# Recognition of an Hpt domain by a helical minibinder

The target was an Hpt domain-containing protein from Pseudomonadota.

Target sequence: MAIESVENDTPLVDEAALDELRSIMEEEFVDVLQVFLEESVNLMSEIHTGFEEESENLTRAVHTLKSCSKNVGAMRLGGIAEKMEACLVKEDMAAAKTNLEELQDVFTQSHVLIKQCMQNDMHKVA

Starting binder: PPSERIERWIERIERYAERKGLDDELSRDLLRELRRLAEEEDNDAAAAFIILDAALEFIRRRR

Co-folded model of the target and the binder:
Amino acid sequence: MAIESVENDTPLVDEAALDELRSIMEEEFVDVLQVFLEESVNLMSEIHTGFEEESENLTRAVHTLKSCSKNVGAMRLGGIAEKMEACLVKEDMAAAKTNLEELQDVFTQSHVLIKQCMQNDMHKVA
Amino acid sequence: PPSERIERWIERIERYAERKGLDDELSRDLLRELRRLAEEEDNDAAAAFIILDAALEFIRRRR
């Protein structure tokens, strides 16, 4: 597969994953998204700090961000976190850090979309 | 003891398992494990996502 690829084929948000989450959690769906929005901000801060301090917490923060992102359907964010985690497991800090700008940019975009989804569901409940 | 949020999330997962007709023994084992995981975490948000991750994996295995 070509080097000019393929990373932007992953959607920012997977609507099928969101629909599955909504079906499971029902009226708690909004709370799940709210917890994600709040916790992902903390995780991004821990990741930035983790690169500055070479903290053992860095790998765990990246792993957690990957997992919670995929749980709420933020698949592009989760995919970048997955790549970053793979680099960190191999102790390749420099390679992991090259993903940091993209992680931040995609986080910002994903955060907006998830917040909009939450607000739309709050409107329907009202 | 788990927080009110954690208990509400567990309740929804339990109701979903019931709607899907999942084996009662497997469902009880999952819910017991979710409660155990929740008690190990002091951070409510971390516990919530650990529980959700475990539940989603369980559901995908049953599909």

All structures and effects on binding described here were computed by a prediction model, and none was measured in a laboratory.

## Binder helix 3 beside target N71

The first round made the substitution D53->S in the binder, which was predicted to be harmless. D53, on helix 3, had formed a hydrogen bond with target S67, and the shorter serine formed one with target N71 instead. Both partners are uncharged and polar, so the site seemed to have no particular need for a carboxylate. With nothing gained, the starting design remained the baseline.

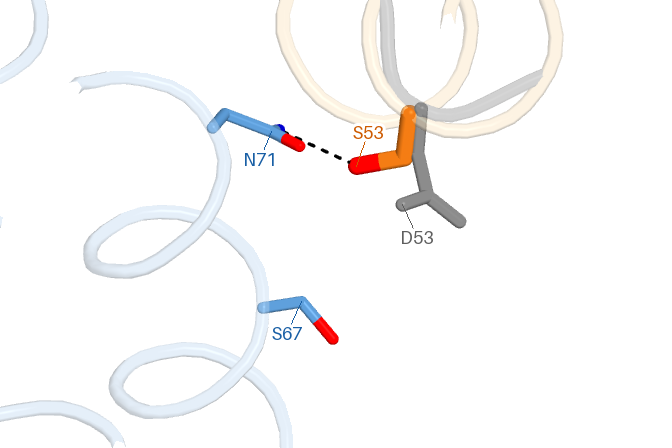
D53->S beside target S67 and N71, with the old side chain in gray, the new one in orange and target residues in blue. These views use one predicted model apiece and draw its polar contacts as dashes; some don't hold up in repeat predictions, and the text doesn't count them.

Round 2 combined Y16->Q/L56->F and was predicted to be harmful. On helix 1, glutamine still lay against target I24, as the tyrosine had. On helix 3, L56 had touched only target N71, whereas phenylalanine also reached E20, L21 and I24. Binder L52, however, traded target L21 for V32, and binder R19 lost its hydrogen bond to the backbone of target S23. The larger ring may have made its contacts at its neighbours' expense, but the effects of the two substitutions could not be separated.

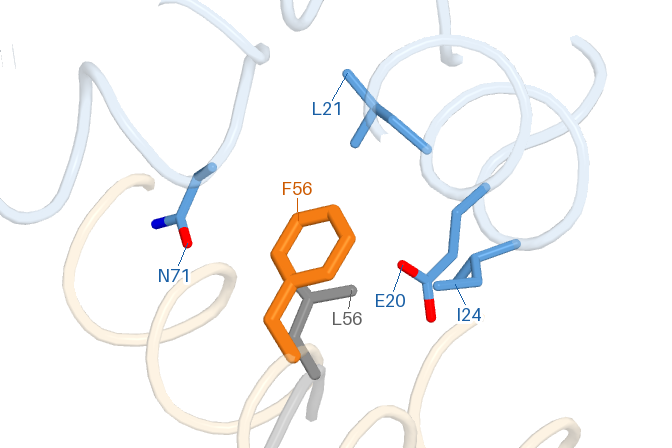
L56->F with target E20, L21, I24 and N71.

## Both helices and the target's acidic stretch

R5->Q/R8->L/L52->I, in round 3, was predicted to be harmful. On helix 1, R5 had formed a salt bridge with target D31 and rested on V35, while R8 had bridged to both E28 and D31. Q5 only grazed its partners, and L8 lay against target E28 with no charge to offer it. Isoleucine, which branches closer to the backbone than leucine, lost the hold of position 52 on target L21 and N71. Either the missing charges or the poorer fit could have been responsible.

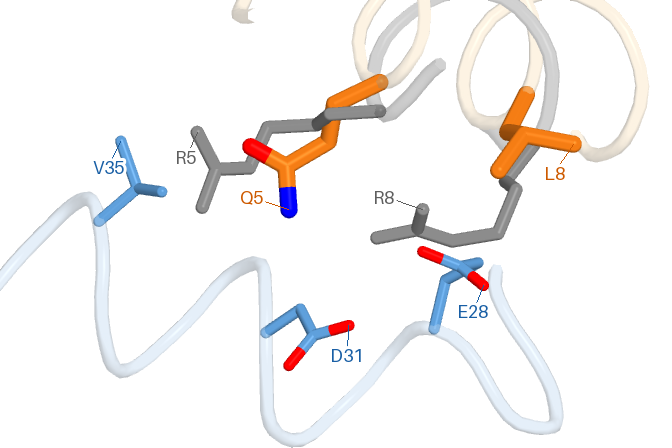
R5->Q/R8->L opposite target E28, D31 and V35.

For W9->A/R19->S/L56->W in round 4, the predicted effect was harmful. W9, on helix 1, had spread across target M25, E28, D31, V32 and V35 and formed a hydrogen bond to D31. A methyl group could cover little of that surface. Serine at 19 lost both the backbone bond to target S23 and the salt bridge to E26. Although W56 reached target A17 and L21 and bonded to the backbone of N71, the binder shifted on the target and several of its salt bridges changed.

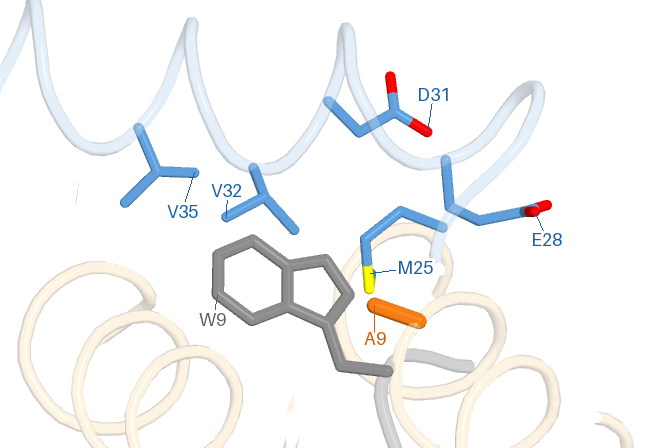
W9->A facing target M25, E28, D31, V32 and V35.

Round 5 tried I50->K/D53->S, a pair predicted to be helpful, and it became the new baseline. S53 again exchanged the hydrogen bond to target S67 for one to N71. Position 50, also on helix 3, made no lasting contact with the target as either isoleucine or lysine. Since D53->S alone had changed little, the gain probably depended on K50, alone or with the serine. The contacts did not explain it, though added positive charge might suit so acidic a target.

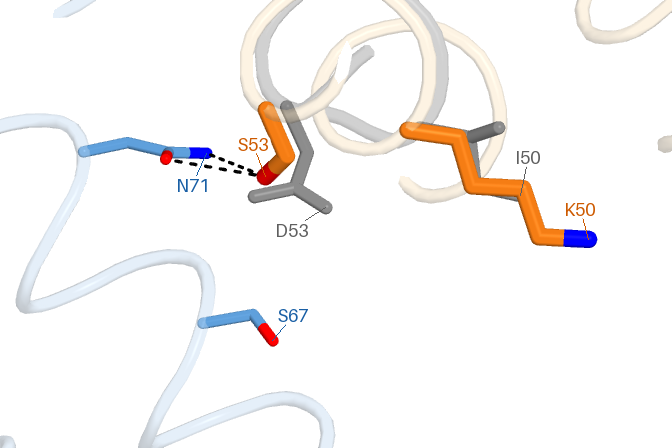
I50->K/D53->S with target S67 and N71.

The substitutions of round 6, R8->N/R19->K/I59->M, were together predicted to be harmful. Asparagine at 8 still touched target E28 but could not replace the salt bridges to E28 and D31. Lysine at 19 kept the bridge to target E26 while losing the backbone hydrogen bond to S23, a reminder that its single amino group offers fewer bonding directions than arginine's guanidinium. On helix 3, M59 only brushed target I24, on which I59 had rested.

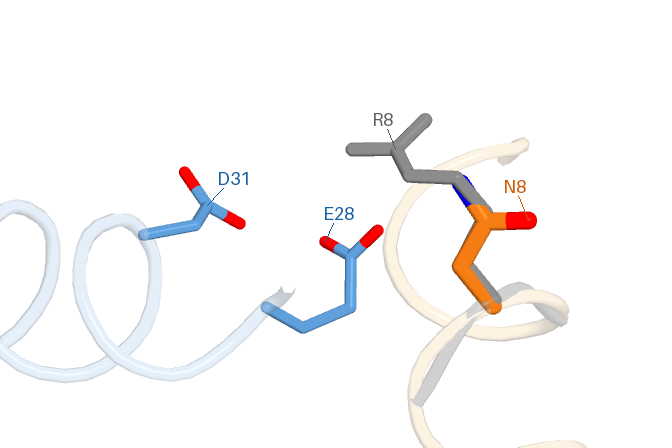
R8->N beside target E28 and D31.

Y16->R stood alone in round 7 and was predicted to be harmful. The tyrosine had lain against target S23 and I24. Arginine kept the I24 contact and made a hydrogen bond to S23, but binder R19 lost its own bond to the S23 backbone. A flat ring probably covered this uncharged spot better than a flexible, charged chain, even though the surrounding target surface was acidic.

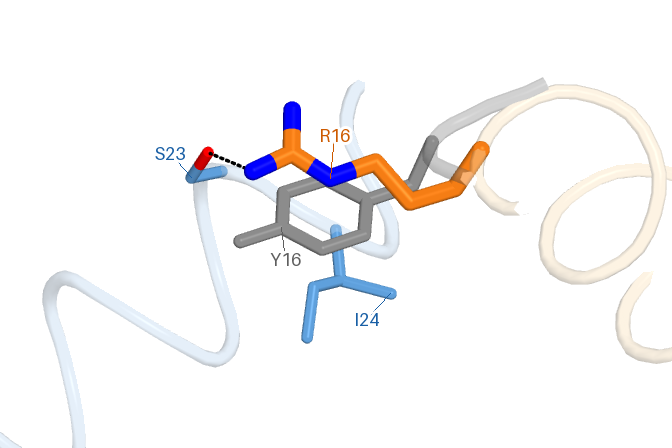
Y16->R against target S23 and I24.

In round 8, R5->Q/R12->I was predicted to be very harmful. Q5 again gave up the salt bridge to target D31 and most of the contact with V35. I12, on helix 1, sat against target M25, E27 and E28 without the arginine's bridge to E27. Nearby, the hydrogen bond of binder W9 moved from target D31 to E28, and binder L52 slipped from target L21 to M25. This rearrangement may have mattered as much as the lost charges.

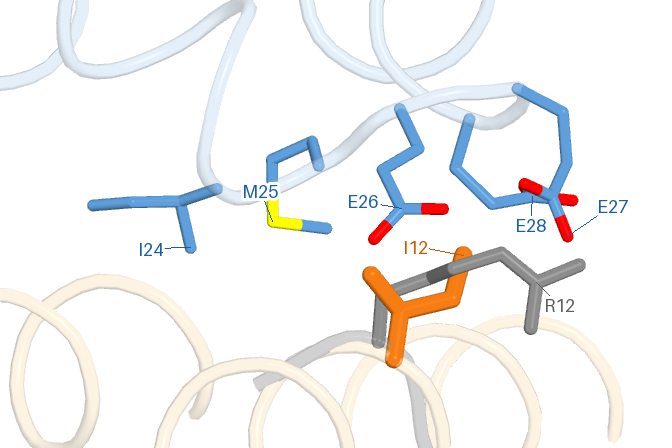
R12->I beside the target segment from I24 to E28.

## Binder positions 56 and 12

Round 9 introduced L56->R, which was predicted to be helpful and was carried into the baseline. The leucine had merely rested on target N71. Arginine formed a salt bridge with target E20, donated hydrogen bonds to the backbones of A17 and N71 and to the N71 side chain, and lay along I24. Binder F49 also gained contact with target V32 and V72. The site apparently suited a long side chain with a nonpolar stem for the isoleucine and a positive tip for the acid and the backbone carbonyls.

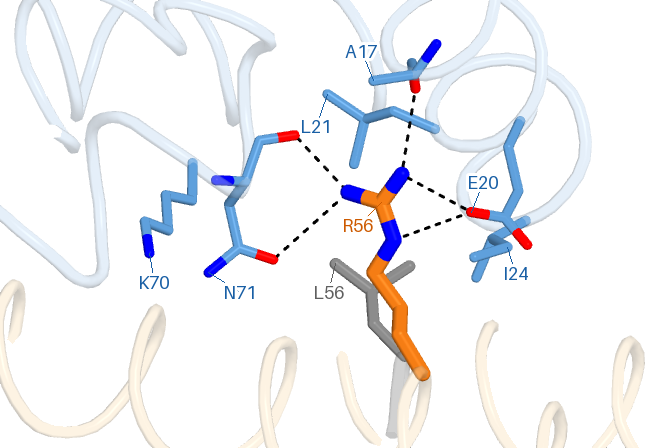
L56->R among target A17, E20, L21, I24, K70 and N71.

E41->Y/R56->L followed in round 10, with an effect predicted to be harmful. Restoring leucine removed the salt bridge to target E20 and the hydrogen bonds to A17 and N71, leaving only simple contact with N71. In a binder loop, E41 had hardly reached target R60, and tyrosine found no steady partner. Given round 9, the loss of the arginine was the likelier cause.

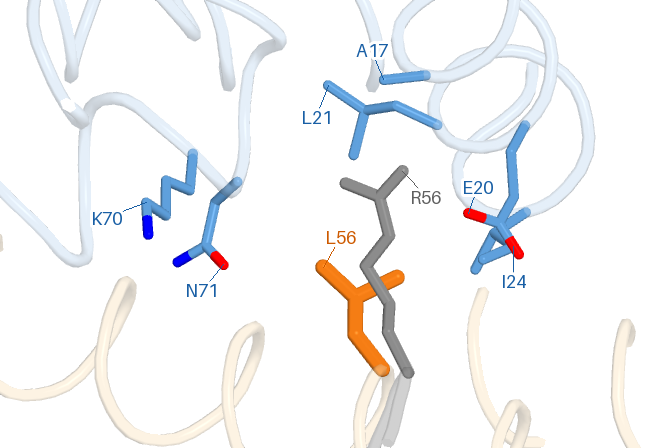
R56->L with target A17, E20, L21, I24, K70 and N71.

Round 11 brought R12->A/N43->H/I51->V and was predicted to be harmless. Alanine at 12 kept contact with target M25 but lost E27 and E28, including the salt bridge to E27. In the loop before helix 3, N43 had just grazed target E39, and histidine made no stable contact. Position 51 stayed clear of the target with either side chain. The E27 bridge therefore looked dispensable, unless another substitution had offset its loss. The baseline was unchanged.

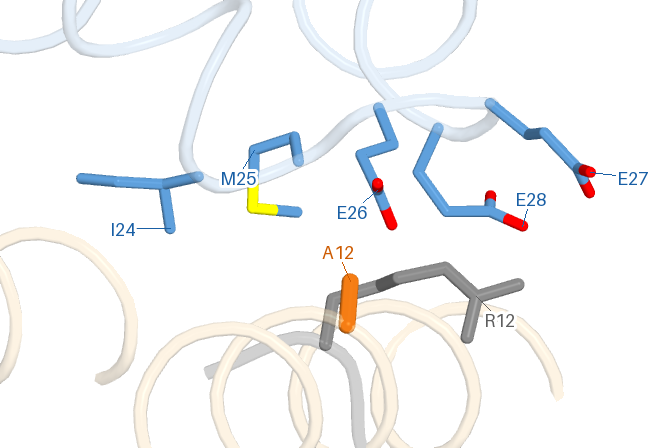
R12->A opposite target residues I24 to E28.

The prediction for round 12, R15->Y/R56->M, was that it would be very harmful. R15, on helix 1, had formed a salt bridge with target E26, which tyrosine scarcely reached. Methionine at 56 was long enough to lie on target I24 and N71, but it made neither the salt bridge to E20 nor the hydrogen bonds. Length without a polar, charged tip seemed a poor replacement, although the change at 15 may have shared in the damage.

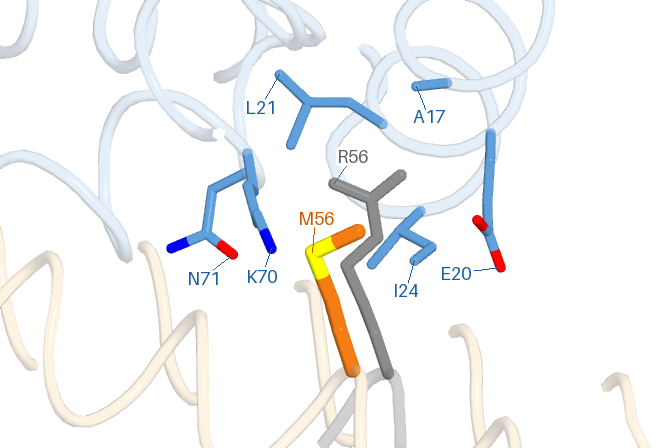
R56->M beside target A17, E20, L21, I24, K70 and N71.

## The hydrophobic centre and its charged border

R8->A/F49->I/L52->A, tested in round 13, was predicted to be very harmful. No reliable bound arrangement emerged, so only the former contacts could be read. F49, on helix 3, had sat among target V32, V35, F36, C68, N71 and V72, with L52 beside it on target L21 and N71. Shrinking both probably left this largely hydrophobic surface underfilled, while alanine at 8 removed the charge that had paired with target E28 and D31.

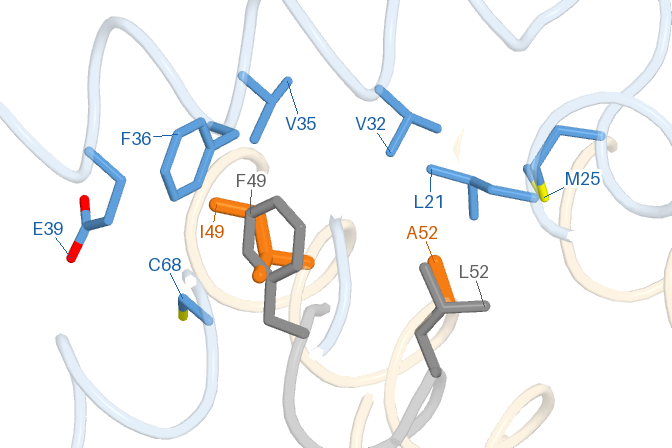
F49->I/L52->A with target L21, M25, V32, V35, F36, E39 and C68.

Round 14 made R8->N/R19->N, and the pair was predicted to be harmful. N8 retained only a faint contact with target E28 and no salt bridges. N19 reached neither the backbone of target S23 nor E26. Asparagine is polar but short and neutral, so it presumably lacked both the reach and the charge for these acids. As in round 6, the two positions changed together and their shares remained unknown.

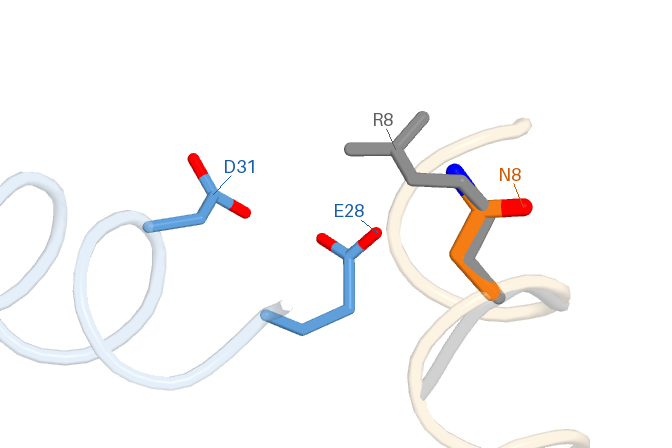
R8->N near target E28 and D31.

On its own in round 15, R12->A was predicted to be harmless, and the baseline kept its arginine. Alanine again touched only target M25, while binder R15 took over the salt bridge to E27. A neighbour could apparently cover for R12, although no such exchange had appeared in round 11. The result also suggested that the large penalty of round 8 owed more to R5->Q, the branched isoleucine at 12, or their combination than to the missing E27 bridge.

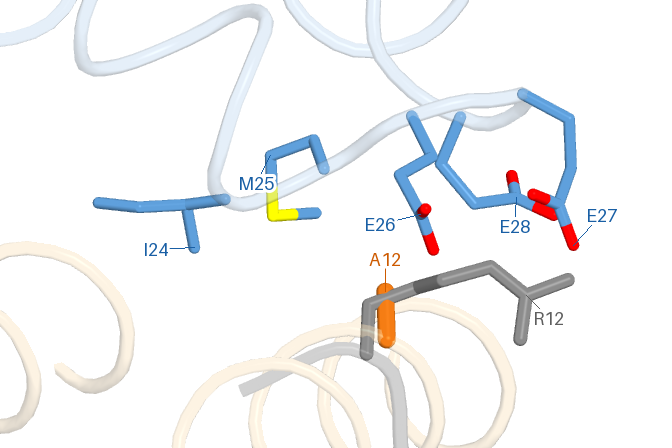
R12->A with target I24, M25, E26, E27 and E28.

In round 16, Y16->K/N43->D/L52->E was predicted to be very harmful. The model could not place this binder with confidence. Charged side chains had replaced Y16, which lay on target I24, and L52, which lay on L21 and N71. Burying charge against nonpolar groups is costly because water must be stripped away. Aspartate at 43 may also have been repelled by target E39, but no single cause could be assigned.

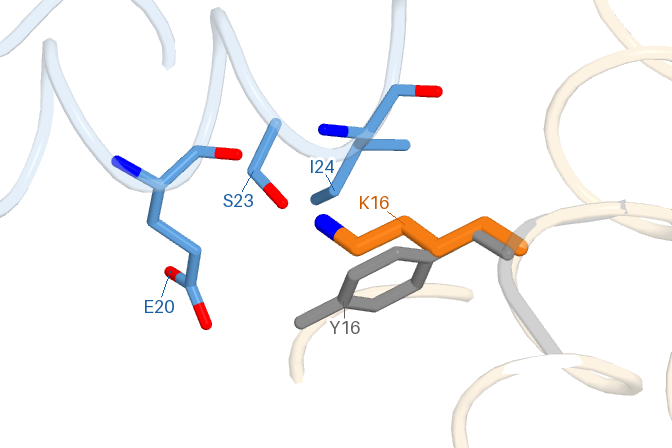
Y16->K near target E20, S23 and I24, with the variant laid onto the baseline's pose.

## Helix 3 and its flanking loops

N43->H/D44->E/A48->G, in round 17, was predicted to be helpful, and all three substitutions entered the baseline. Where asparagine had barely reached target E39, H43 lay against it and formed a hydrogen bond. Positions 44 and 48, on helix 3, made no steady target contact before or after. Binder L52 left target N71 and gained M25 and V32, a more hydrophobic setting. Histidine had made no such bond in round 11, so its neighbours may have helped position it, perhaps because glycine let the helix settle differently.

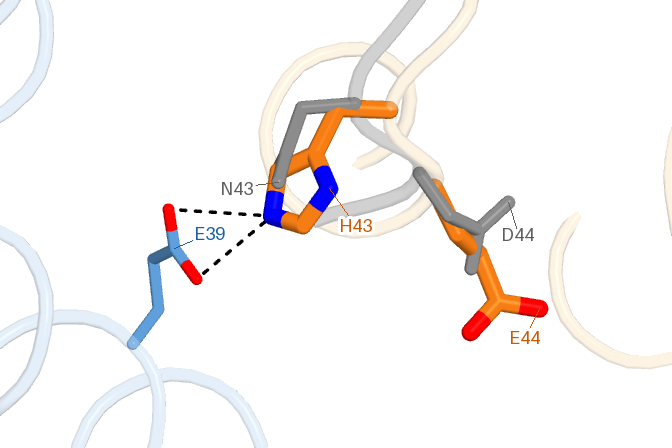
N43->H/D44->E near target E39.

Round 18 paired R56->L/R63->Q, with a result predicted to be harmful. Leucine once more forfeited the salt bridge to target E20, the backbone hydrogen bonds to A17 and N71 and the contact with I24. Binder L52 also lost target L21. Position 63, at the binder's C-terminus, had no steady partner in either form, so the loss most plausibly arose at 56.

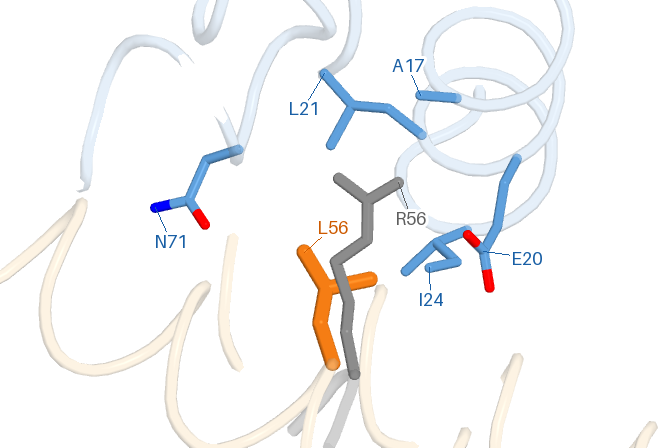
R56->L among target A17, E20, L21, I24 and N71.

R5->S/R8->Q/F49->E was the combination in round 19, and it was predicted to be very harmful. No dependable pose was found. The substitutions removed both arginines that had paired with target D31, and put a carboxylate in place of the ring that had sat among target V32, V35, F36 and C68. The variant probably lost electrostatic attraction and hydrophobic packing at once.

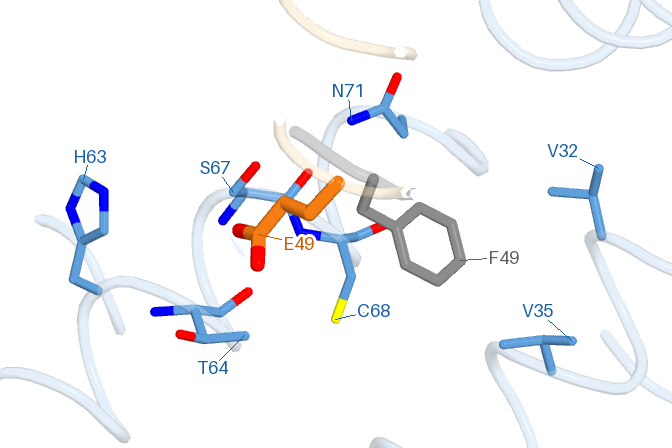
R5->S/R8->Q/F49->E seen at position 49, near target V32, V35, H63, T64, S67, C68 and N71, with the variant laid onto the baseline's pose.

## What the target asks of a binder

The best design was the baseline from round 17, carrying N43->H/D44->E/A48->G/I50->K/D53->S/L56->R. Its interface was modelled with confidence, and it was predicted to bind far better than the starting design.

Final binder: PPSERIERWIERIERYAERKGLDDELSRDLLRELRRLAEEEDHEAAAGFKILSAAREFIRRRR

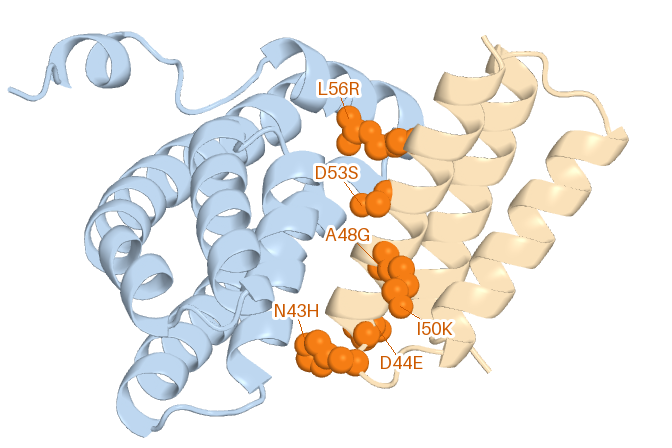
The final complex, with the target in pale blue, the binder in pale orange and the side chains that differ from the start as orange spheres.

The predictions favored a hydrophobic centre, with binder W9 on target M25, V32 and V35, F49 on V32, V35, F36 and C68, and L52 on L21, M25 and V32. Every variant that shrank, reshaped or charged these residues fared worse, though each carried other substitutions too. Beside them, tyrosine at 16 was preferred to arginine over target I24.

Around that centre, the predictions favored long, positive side chains. The clearest case was R56, which tied target E20 to the backbones of A17 and N71. Binder R5 and R8 paired with target D31, R8 also with E28, and R15 and R19 with E26, although none of these four was tested alone. Position 12 tolerated alanine, and position 53 accepted serine or aspartate. H43 at target E39, with E44 and G48, and K50 with S53 were favored as groups.

The changes to avoid, on these predictions, were small or charged residues in the hydrophobic centre, neutral replacements for the arginines at 5, 8, 15 and 19, and hydrophobic side chains in place of R56.